Biochemist: The target is a DUF4440 domain-containing protein from Bacillaceae: METALEKHLYQLETKLLEGEVRKSATSLNELLADDFLEFSSTGKAYGKEHVLKRLPGEDDPGFLLDDFHCTPLSPESAMTSFRIYIQKTDKHSLRTSVWKRTDGKWQMTFHQGTMIGD

The starting antibody Fv is: VH: QVQLVQSGAEVKKPGSSVKVSCKASGYNIRIYTMHWVRQAPGQGLEWMGEIFPKIDKTDYNQRFKGRVTITADESTSTAYMELSSLRSEDTAVYYCARLAYGDFDSSNIWGQGTLVTVSS VL: DIVMTQTPLSLSVTPGQPASISCRSSQSLLDDDGFTALHWYLQKPGQSPQLLIYEASNRASGVPDRFSGSGSGTDFTLKISRVEAEDVGVYYCMQDLQILITFGQGTKLEIK

This is the structural model for those sequences.
Amino acid sequence: METALEKHLYQLETKLLEGEVRKSATSLNELLADDFLEFSSTGKAYGKEHVLKRLPGEDDPGFLLDDFHCTPLSPESAMTSFRIYIQKTDKHSLRTSVWKRTDGKWQMTFHQGTMIGD
Amino acid sequence: QVQLVQSGAEVKKPGSSVKVSCKASGYNIRIYTMHWVRQAPGQGLEWMGEIFPKIDKTDYNQRFKGRVTITADESTSTAYMELSSLRSEDTAVYYCARLAYGDFDSSNIWGQGTLVTVSS
Amino acid sequence: DIVMTQTPLSLSVTPGQPASISCRSSQSLLDDDGFTALHWYLQKPGQSPQLLIYEASNRASGVPDRFSGSGSGTDFTLKISRVEAEDVGVYYCMQDLQILITFGQGTKLEIK
Repeated sequence: METALEKHLYQLETKLLEGEVRKSATSLNELLADDFLEFSSTGKAYGKEHVLKRLPGEDDPGFLLDDFHCTPLSPESAMTSFRIYIQKTDKHSLRTSVWKRTDGKWQMTFHQGTMIGD
Repeated sequence: QVQLVQSGAEVKKPGSSVKVSCKASGYNIRIYTMHWVRQAPGQGLEWMGEIFPKIDKTDYNQRFKGRVTITADESTSTAYMELSSLRSEDTAVYYCARLAYGDFDSSNIWGQGTLVTVSS
Repeated sequence: DIVMTQTPLSLSVTPGQPASISCRSSQSLLDDDGFTALHWYLQKPGQSPQLLIYEASNRASGVPDRFSGSGSGTDFTLKISRVEAEDVGVYYCMQDLQILITFGQGTKLEIK
């Protein structure tokens, strides 16, 4: 599926994986919704402010994204799915995000990763 | 200024319950996990449980499950920990804490602690 | 449960001398996003715990640079390059990799 929406959300997802963006509270604030929710692989729940405070201190893990797919849910919402390889941990995961458009801007409202078992 | 202010010391009899309050100021408690940790006299730190108020998600140390209840009231910006069926071994200082991490000075905040003494 | 083992359990140090505290976890503390879920706290006498080091090696705001953390996987070290009188108290390592948070037993640091 090669829609304009799919291309746009692919660009936003890859942007969130860039070290410079992940160190920028301004950039993260633009890409994450105020009601953002994330579930970790160990069952923890995090909001936007937690992400904004944690990511700037991170060493770049080396994310590689592939198998990207976008599923429109409504004119103003979509689900993305993709595979992530993390060079630092040598681990693969499947990821799901929900994006909503508010006032012409797409922001991530939800993210969850599932580790691919070996 | 971000701070956590806890209710005052309590003396309780075995078999009763105690409810400790933790009032947060300077941040939105809805979007941060609030933890409860206790410390018996002369002993180390022991995690009791947590609440993430946005989705009312609670998790408890299995050791205390069944006796501990953690709640939050967003309208008063206050978290609560209730420990029931008190025993002398529950004599401890009880802390609330926000354990988010980062390079900001308000990332990790502890309350002042509440001494609960259980004696007959 | 992830068991956190600290050594030594107590230290007596001459002012100005270095100190080193070891923490071992029963399993790797590297999370799925590449963060190390290992943190160091100091509890000064009569006070609440205060964060010193987060994610193995990052100093918390306001913590002097004589404190440093290192290690990965299951073995971690807190170092104080020159101990000062204000450093007395109990040092704890803590993991938050899983929902169940666990602490080491604590290391009491005293001035000789």

Structural biologist: Structures and outcomes alike are computed rather than measured, with changes in binding judged by how a prediction model scores each variant's interface.

Biochemist: Numbering each chain sequentially, the first trial is I to Q at light-chain position 99. What happens?

Structural biologist: The isoleucine rests against target G43. Glutamine is far inferior by the score, and the antibody has no reliable predicted placement. Glycine leaves its backbone exposed, and a nonpolar side chain may cover that surface better than an amide.

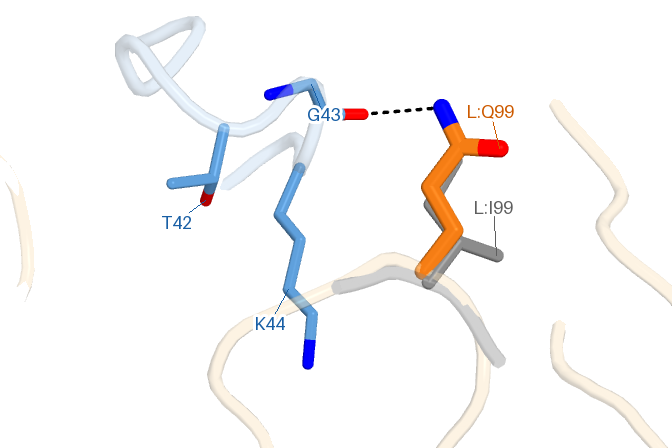
Light-chain I to Q at position 99 near target T42, G43 and K44, with the old side chain gray, the new one orange and target residues blue. In every panel, a dashed line is a polar contact in that particular model; the text counts only contacts that most of the models share.

Biochemist: What about Y to W at heavy-chain position 101?

Structural biologist: The tyrosine only grazes target K53 and R54. The score is essentially unchanged, so the starting sequence remains the working design. Tryptophan makes the same glancing contacts, suggesting that its larger ring finds little extra to cover.

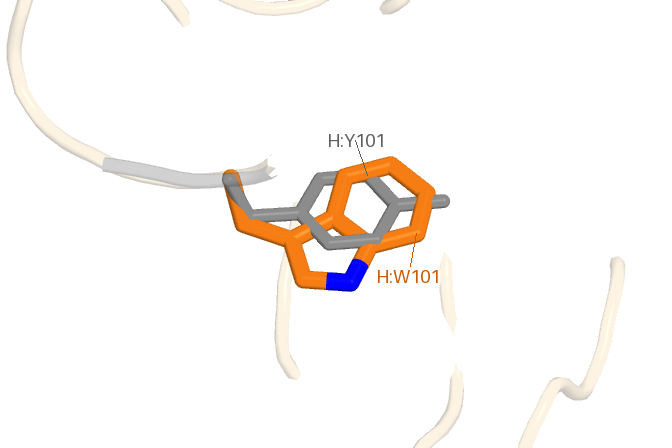
Heavy-chain Y to W at position 101, with no target residue close enough to draw.

Biochemist: And A to D at heavy-chain position 100?

Structural biologist: This CDR-H3 alanine has no consistent target contact. Aspartate proves far superior by the score and joins the working design. It forms a salt bridge with target K53, which also lies near heavy-chain R98, so the acid plausibly eases repulsion between two positive charges.

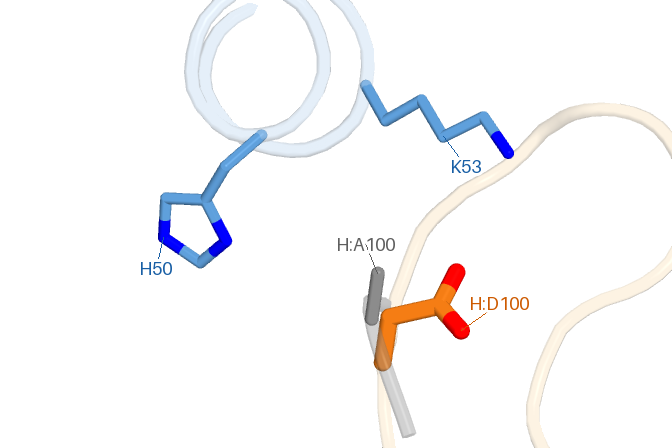
Heavy-chain A to D at position 100, with target H50 and K53.

Biochemist: How does L to Q at light-chain position 97 fare?

Structural biologist: The leucine's backbone hydrogen-bonds to target T42. By the score, the substitution is inferior. Glutamine merely brushes target T42 and K44, and the bond disappears. Perhaps leucine helps hold the backbone in position.

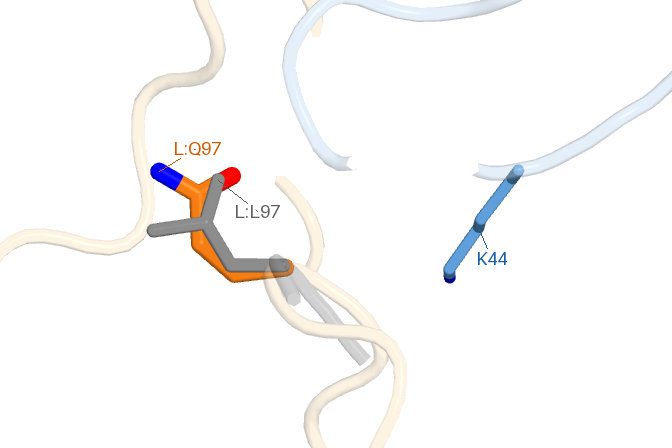
Light-chain L to Q at position 97, beside target K44.

Biochemist: Suppose we combine T to N at heavy-chain position 33, K to N at heavy-chain position 57 and I to M at light-chain position 99?

Structural biologist: The threonine skims target A45, the lysine hydrogen-bonds to the backbone of target G43, and the isoleucine lies against that same glycine. The combination is far inferior by the score, with no dependable binding geometry. Disturbing both partners of target G43 may matter, but no single substitution can be blamed.

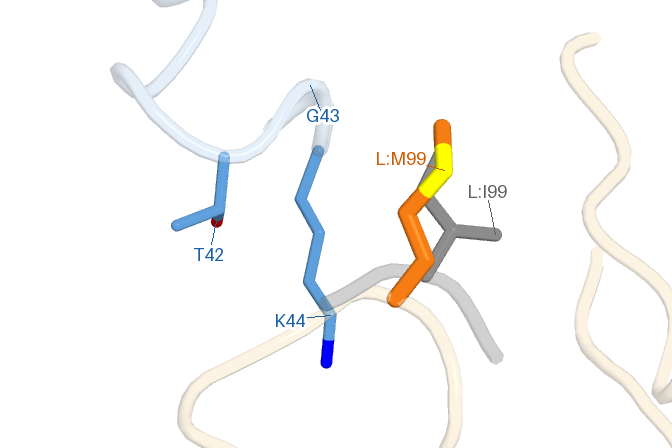
Light-chain I to M at position 99, with target T42, G43 and K44.

Biochemist: What does K to F at heavy-chain position 54 do?

Structural biologist: The lysine hydrogen-bonds to the backbone of target D35 and F36 and packs against D35. Phenylalanine comes out far inferior by the score, leaving the complex uncertain. Its ring cannot donate hydrogen bonds to backbone carbonyls, a likely cause.

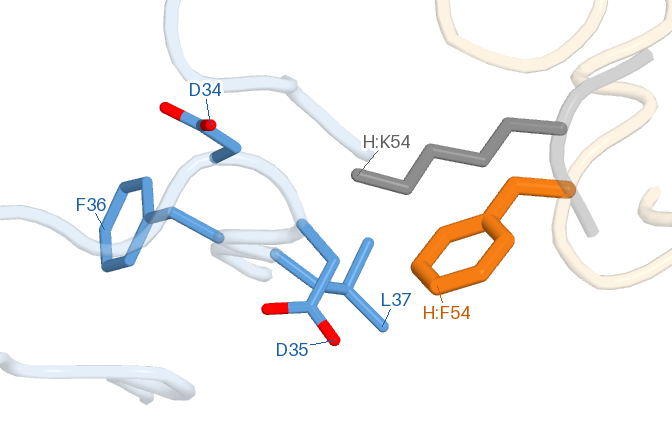
Heavy-chain K to F at position 54, with target D34, D35, F36 and L37.

Biochemist: And K to L at heavy-chain position 54?

Structural biologist: This replaces the same lysine, bonded to target D35 and F36. It too is far inferior by the score. Leucine hardly reaches either residue, and heavy-chain D100 loses its salt bridge to target K53. Both substitutions suggest that this site needs a hydrogen-bond donor, possibly a charged one.

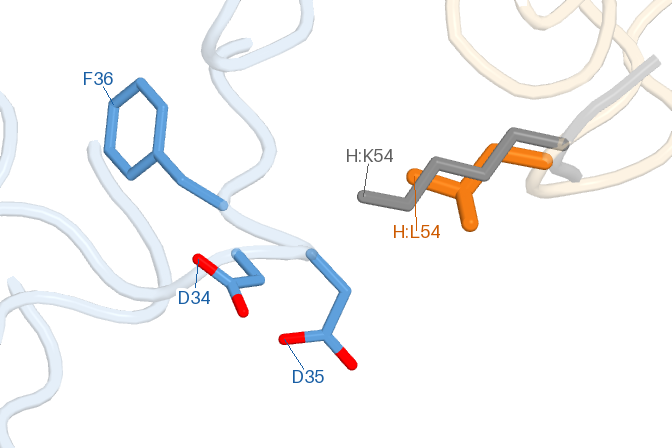
Heavy-chain K to L at position 54, with target D34, D35 and F36.

Biochemist: The next trial combines G to S at heavy-chain position 102, G to A at light-chain position 34 and L to P at light-chain position 100. What follows?

Structural biologist: The heavy-chain glycine grazes target K53, the light-chain glycine's backbone hydrogen-bonds to target K88, and the leucine has no lasting contact. The score rates this variant far inferior, and no convincing arrangement emerges. Replacing glycines and adding proline both restrict backbone shape, which could distort the loops, though the effects cannot be separated.

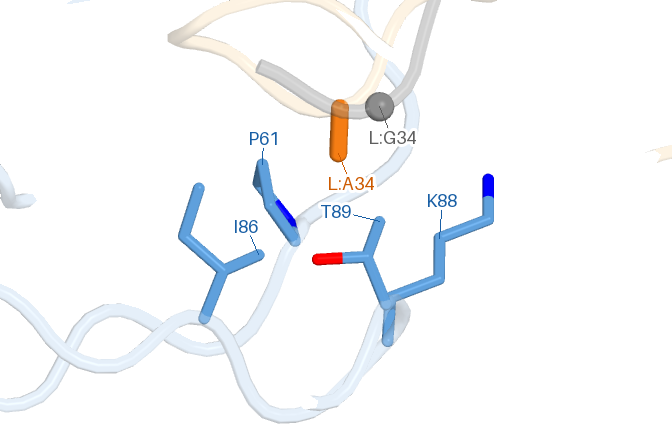
Light-chain G to A at position 34, with target P61, I86, K88 and T89.

Biochemist: What about F to W at light-chain position 35?

Structural biologist: The phenylalanine lies against target R54 and E58. Tryptophan is superior by the score and is carried forward. It keeps those contacts and also reaches target L55 and G57, so the broader ring probably covers this helix end more fully.

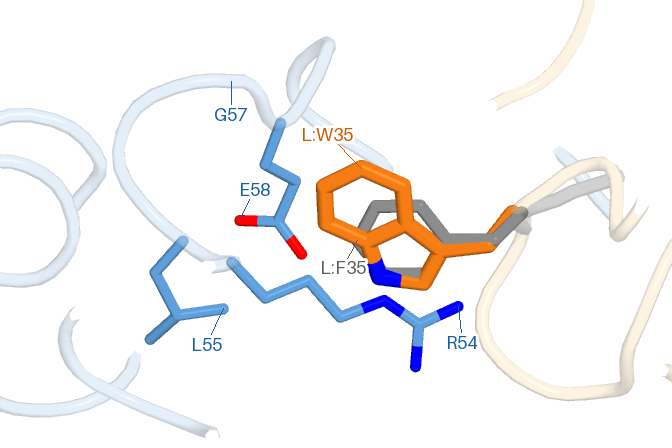
Light-chain F to W at position 35, with target R54, L55, G57 and E58.

Biochemist: And I to W at heavy-chain position 55?

Structural biologist: The isoleucine nestles against target L37, on a strand. Here tryptophan is far inferior by the score, and the antibody cannot be placed with confidence. Both side chains are hydrophobic, so bulk or shape is the likelier problem.

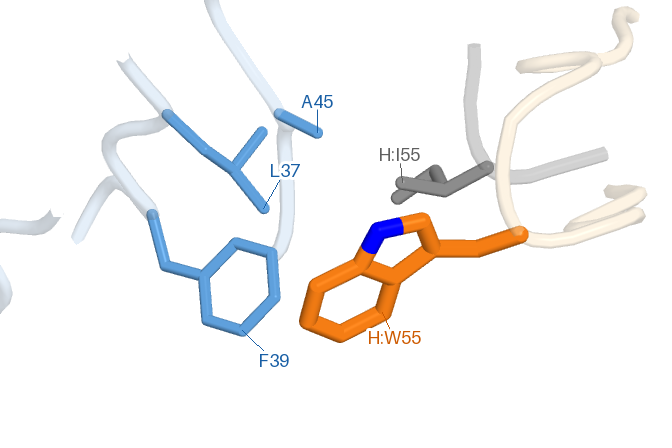
Heavy-chain I to W at position 55, with target L37, F39 and A45.

Biochemist: How about I to K at heavy-chain position 31, with light-chain W to Y at position 35 and A to L at position 37?

Structural biologist: The isoleucine touches target E49, the tryptophan covers target R54, L55, G57 and E58, and the alanine has no steady partner. Together the substitutions are superior by the score, and all enter the working design.

The lysine adds a salt bridge to target E49. The tyrosine hydrogen-bonds to target R22 and the D59 backbone while packing against E58 and P61, and the leucine just brushes target Y46 and R54. Light-chain D32 also gains hydrogen bonds with target S41 and R95. These gains may outweigh the lost salt bridges from heavy-chain D100 to target K53 and from light-chain D32 to target K91, but the credit belongs to the group.

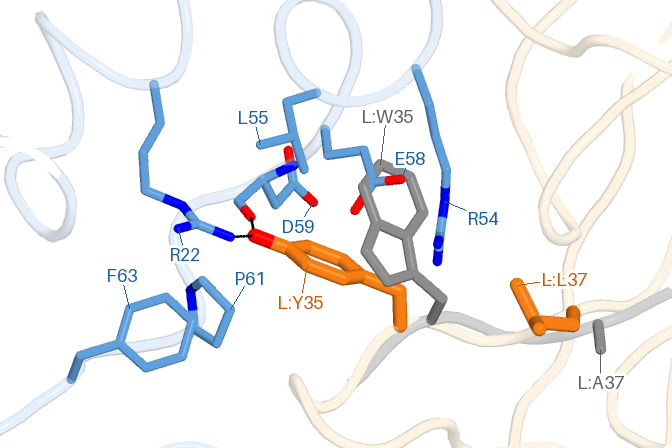
Light-chain W to Y at position 35 and A to L at position 37, with target residues including R22, R54, E58, D59 and P61.

Biochemist: What comes of S to P at heavy-chain position 106, with light-chain D to Y at position 33 and Y to F at position 35?

Structural biologist: The serine skims target K53. The aspartate forms salt bridges with target R22 and R95, touches F63 and sits near the like-charged E38. The tyrosine bonds to target R22 and D59. This set is inferior by the score.

Proline's backbone hydrogen-bonds to target K53, and the new tyrosine bonds to target E38. However, the aspartate's salt bridges vanish, and phenylalanine, lacking a hydroxyl, makes only faint contacts. Those polar losses may explain the decline.

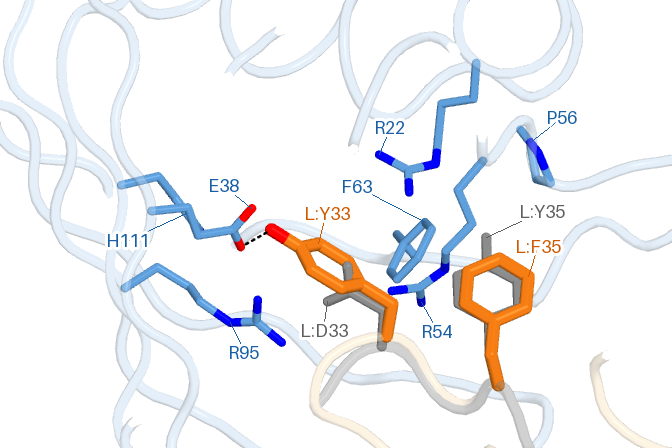
Light-chain D to Y at position 33 and Y to F at position 35, with target residues including R22, E38, R54, F63 and R95.

Biochemist: And D to Y at light-chain position 33 alone?

Structural biologist: Again the aspartate starts paired with target R22 and R95. On its own, the substitution is still inferior by the score. Tyrosine packs against target R22, E38 and F63 and hydrogen-bonds to E38, but that apparently cannot replace the charge pairing. Light-chain D31 also loses its salt bridge to target R54.

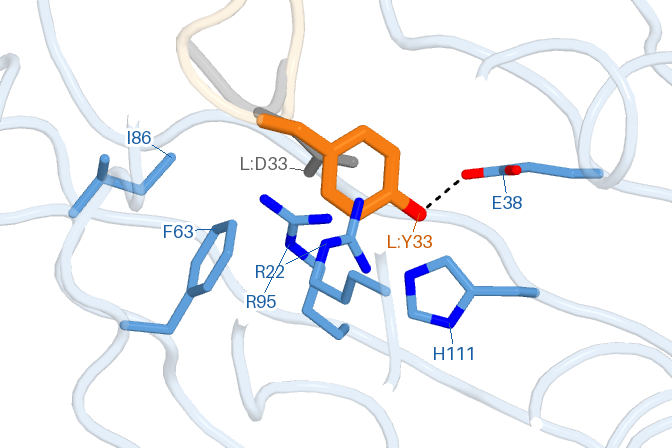
Light-chain D to Y at position 33, with target residues including R22, E38, F63 and R95.

Biochemist: What about K to I at heavy-chain position 31, with light-chain D to G at position 32 and I to T at position 99?

Structural biologist: The lysine pairs with target E49, the aspartate hydrogen-bonds to target S41 and R95 and touches M115, and the isoleucine covers target G43. By the score the result is far inferior, with no trustworthy placement. Separate contact sites change at once, so each one's share is unclear.

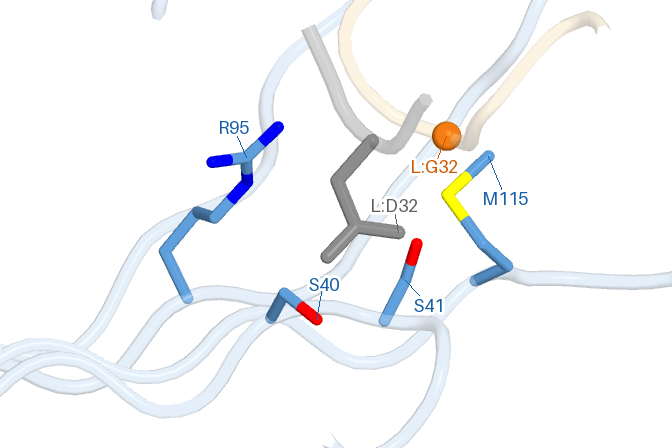
Light-chain D to G at position 32, with target S40, S41, R95 and M115.

Biochemist: And D to H at light-chain position 32?

Structural biologist: The aspartate bonds to both the side chain and backbone of target S41, and through its own backbone to target R95. Histidine ranks as inferior by the score. It keeps the R95 bond, bonds to target E38 and touches S40, but gives up S41. Light-chain D33, G34 and Y35 each lose a polar contact too, suggesting that aspartate helps seat the whole loop.

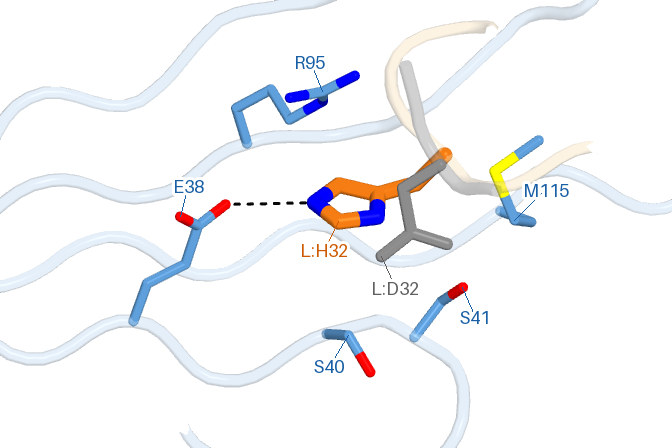
Light-chain D to H at position 32, with target E38, S40, S41, R95 and M115.

Biochemist: Which design is best overall?

Structural biologist: The working design with heavy-chain K31 and D100 and light-chain Y35 and L37. It is far superior to the start by the score, with a confidently predicted interface.

Its sequence is: VH: QVQLVQSGAEVKKPGSSVKVSCKASGYNIRKYTMHWVRQAPGQGLEWMGEIFPKIDKTDYNQRFKGRVTITADESTSTAYMELSSLRSEDTAVYYCARLDYGDFDSSNIWGQGTLVTVSS VL: DIVMTQTPLSLSVTPGQPASISCRSSQSLLDDDGYTLLHWYLQKPGQSPQLLIYEASNRASGVPDRFSGSGSGTDFTLKISRVEAEDVGVYYCMQDLQILITFGQGTKLEIK

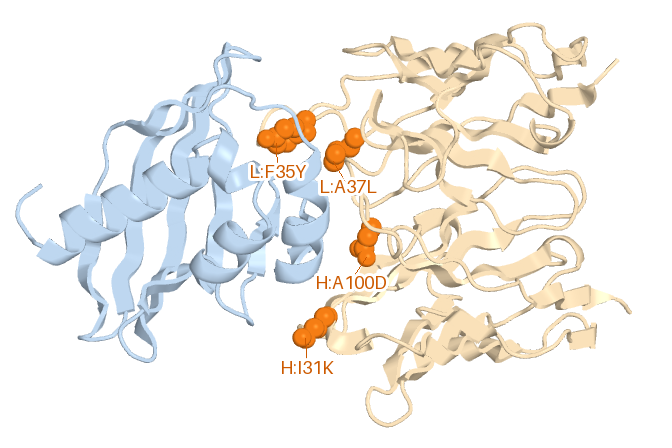
The whole final complex, with the target pale blue, the binder pale orange and side chains that differ from the start as orange spheres.

Biochemist: So what does this target want from a binder?

Structural biologist: The predictions favor complementary charges: acids at heavy-chain position 100 near target K53 and at light-chain position 33 near target R22 and R95. Lysine at heavy-chain position 31, facing target E49, fits that pattern, though it is supported only within a group, as is light-chain L37.

They also favor hydrogen bonds from heavy-chain K54 to the target's D35 and F36 backbone, and from light-chain D32 to target S41. Light-chain position 35 suits an aromatic ring with extra surface or, probably, a hydroxyl, while isoleucine suits heavy-chain position 55 and light-chain position 99.

For predicted binding, avoid hydrophobic replacements for heavy-chain K54, a bulky ring at heavy-chain position 55, glutamine at light-chain positions 97 and 99, and trading light-chain D32 or D33 for rings, even ones that make new contacts.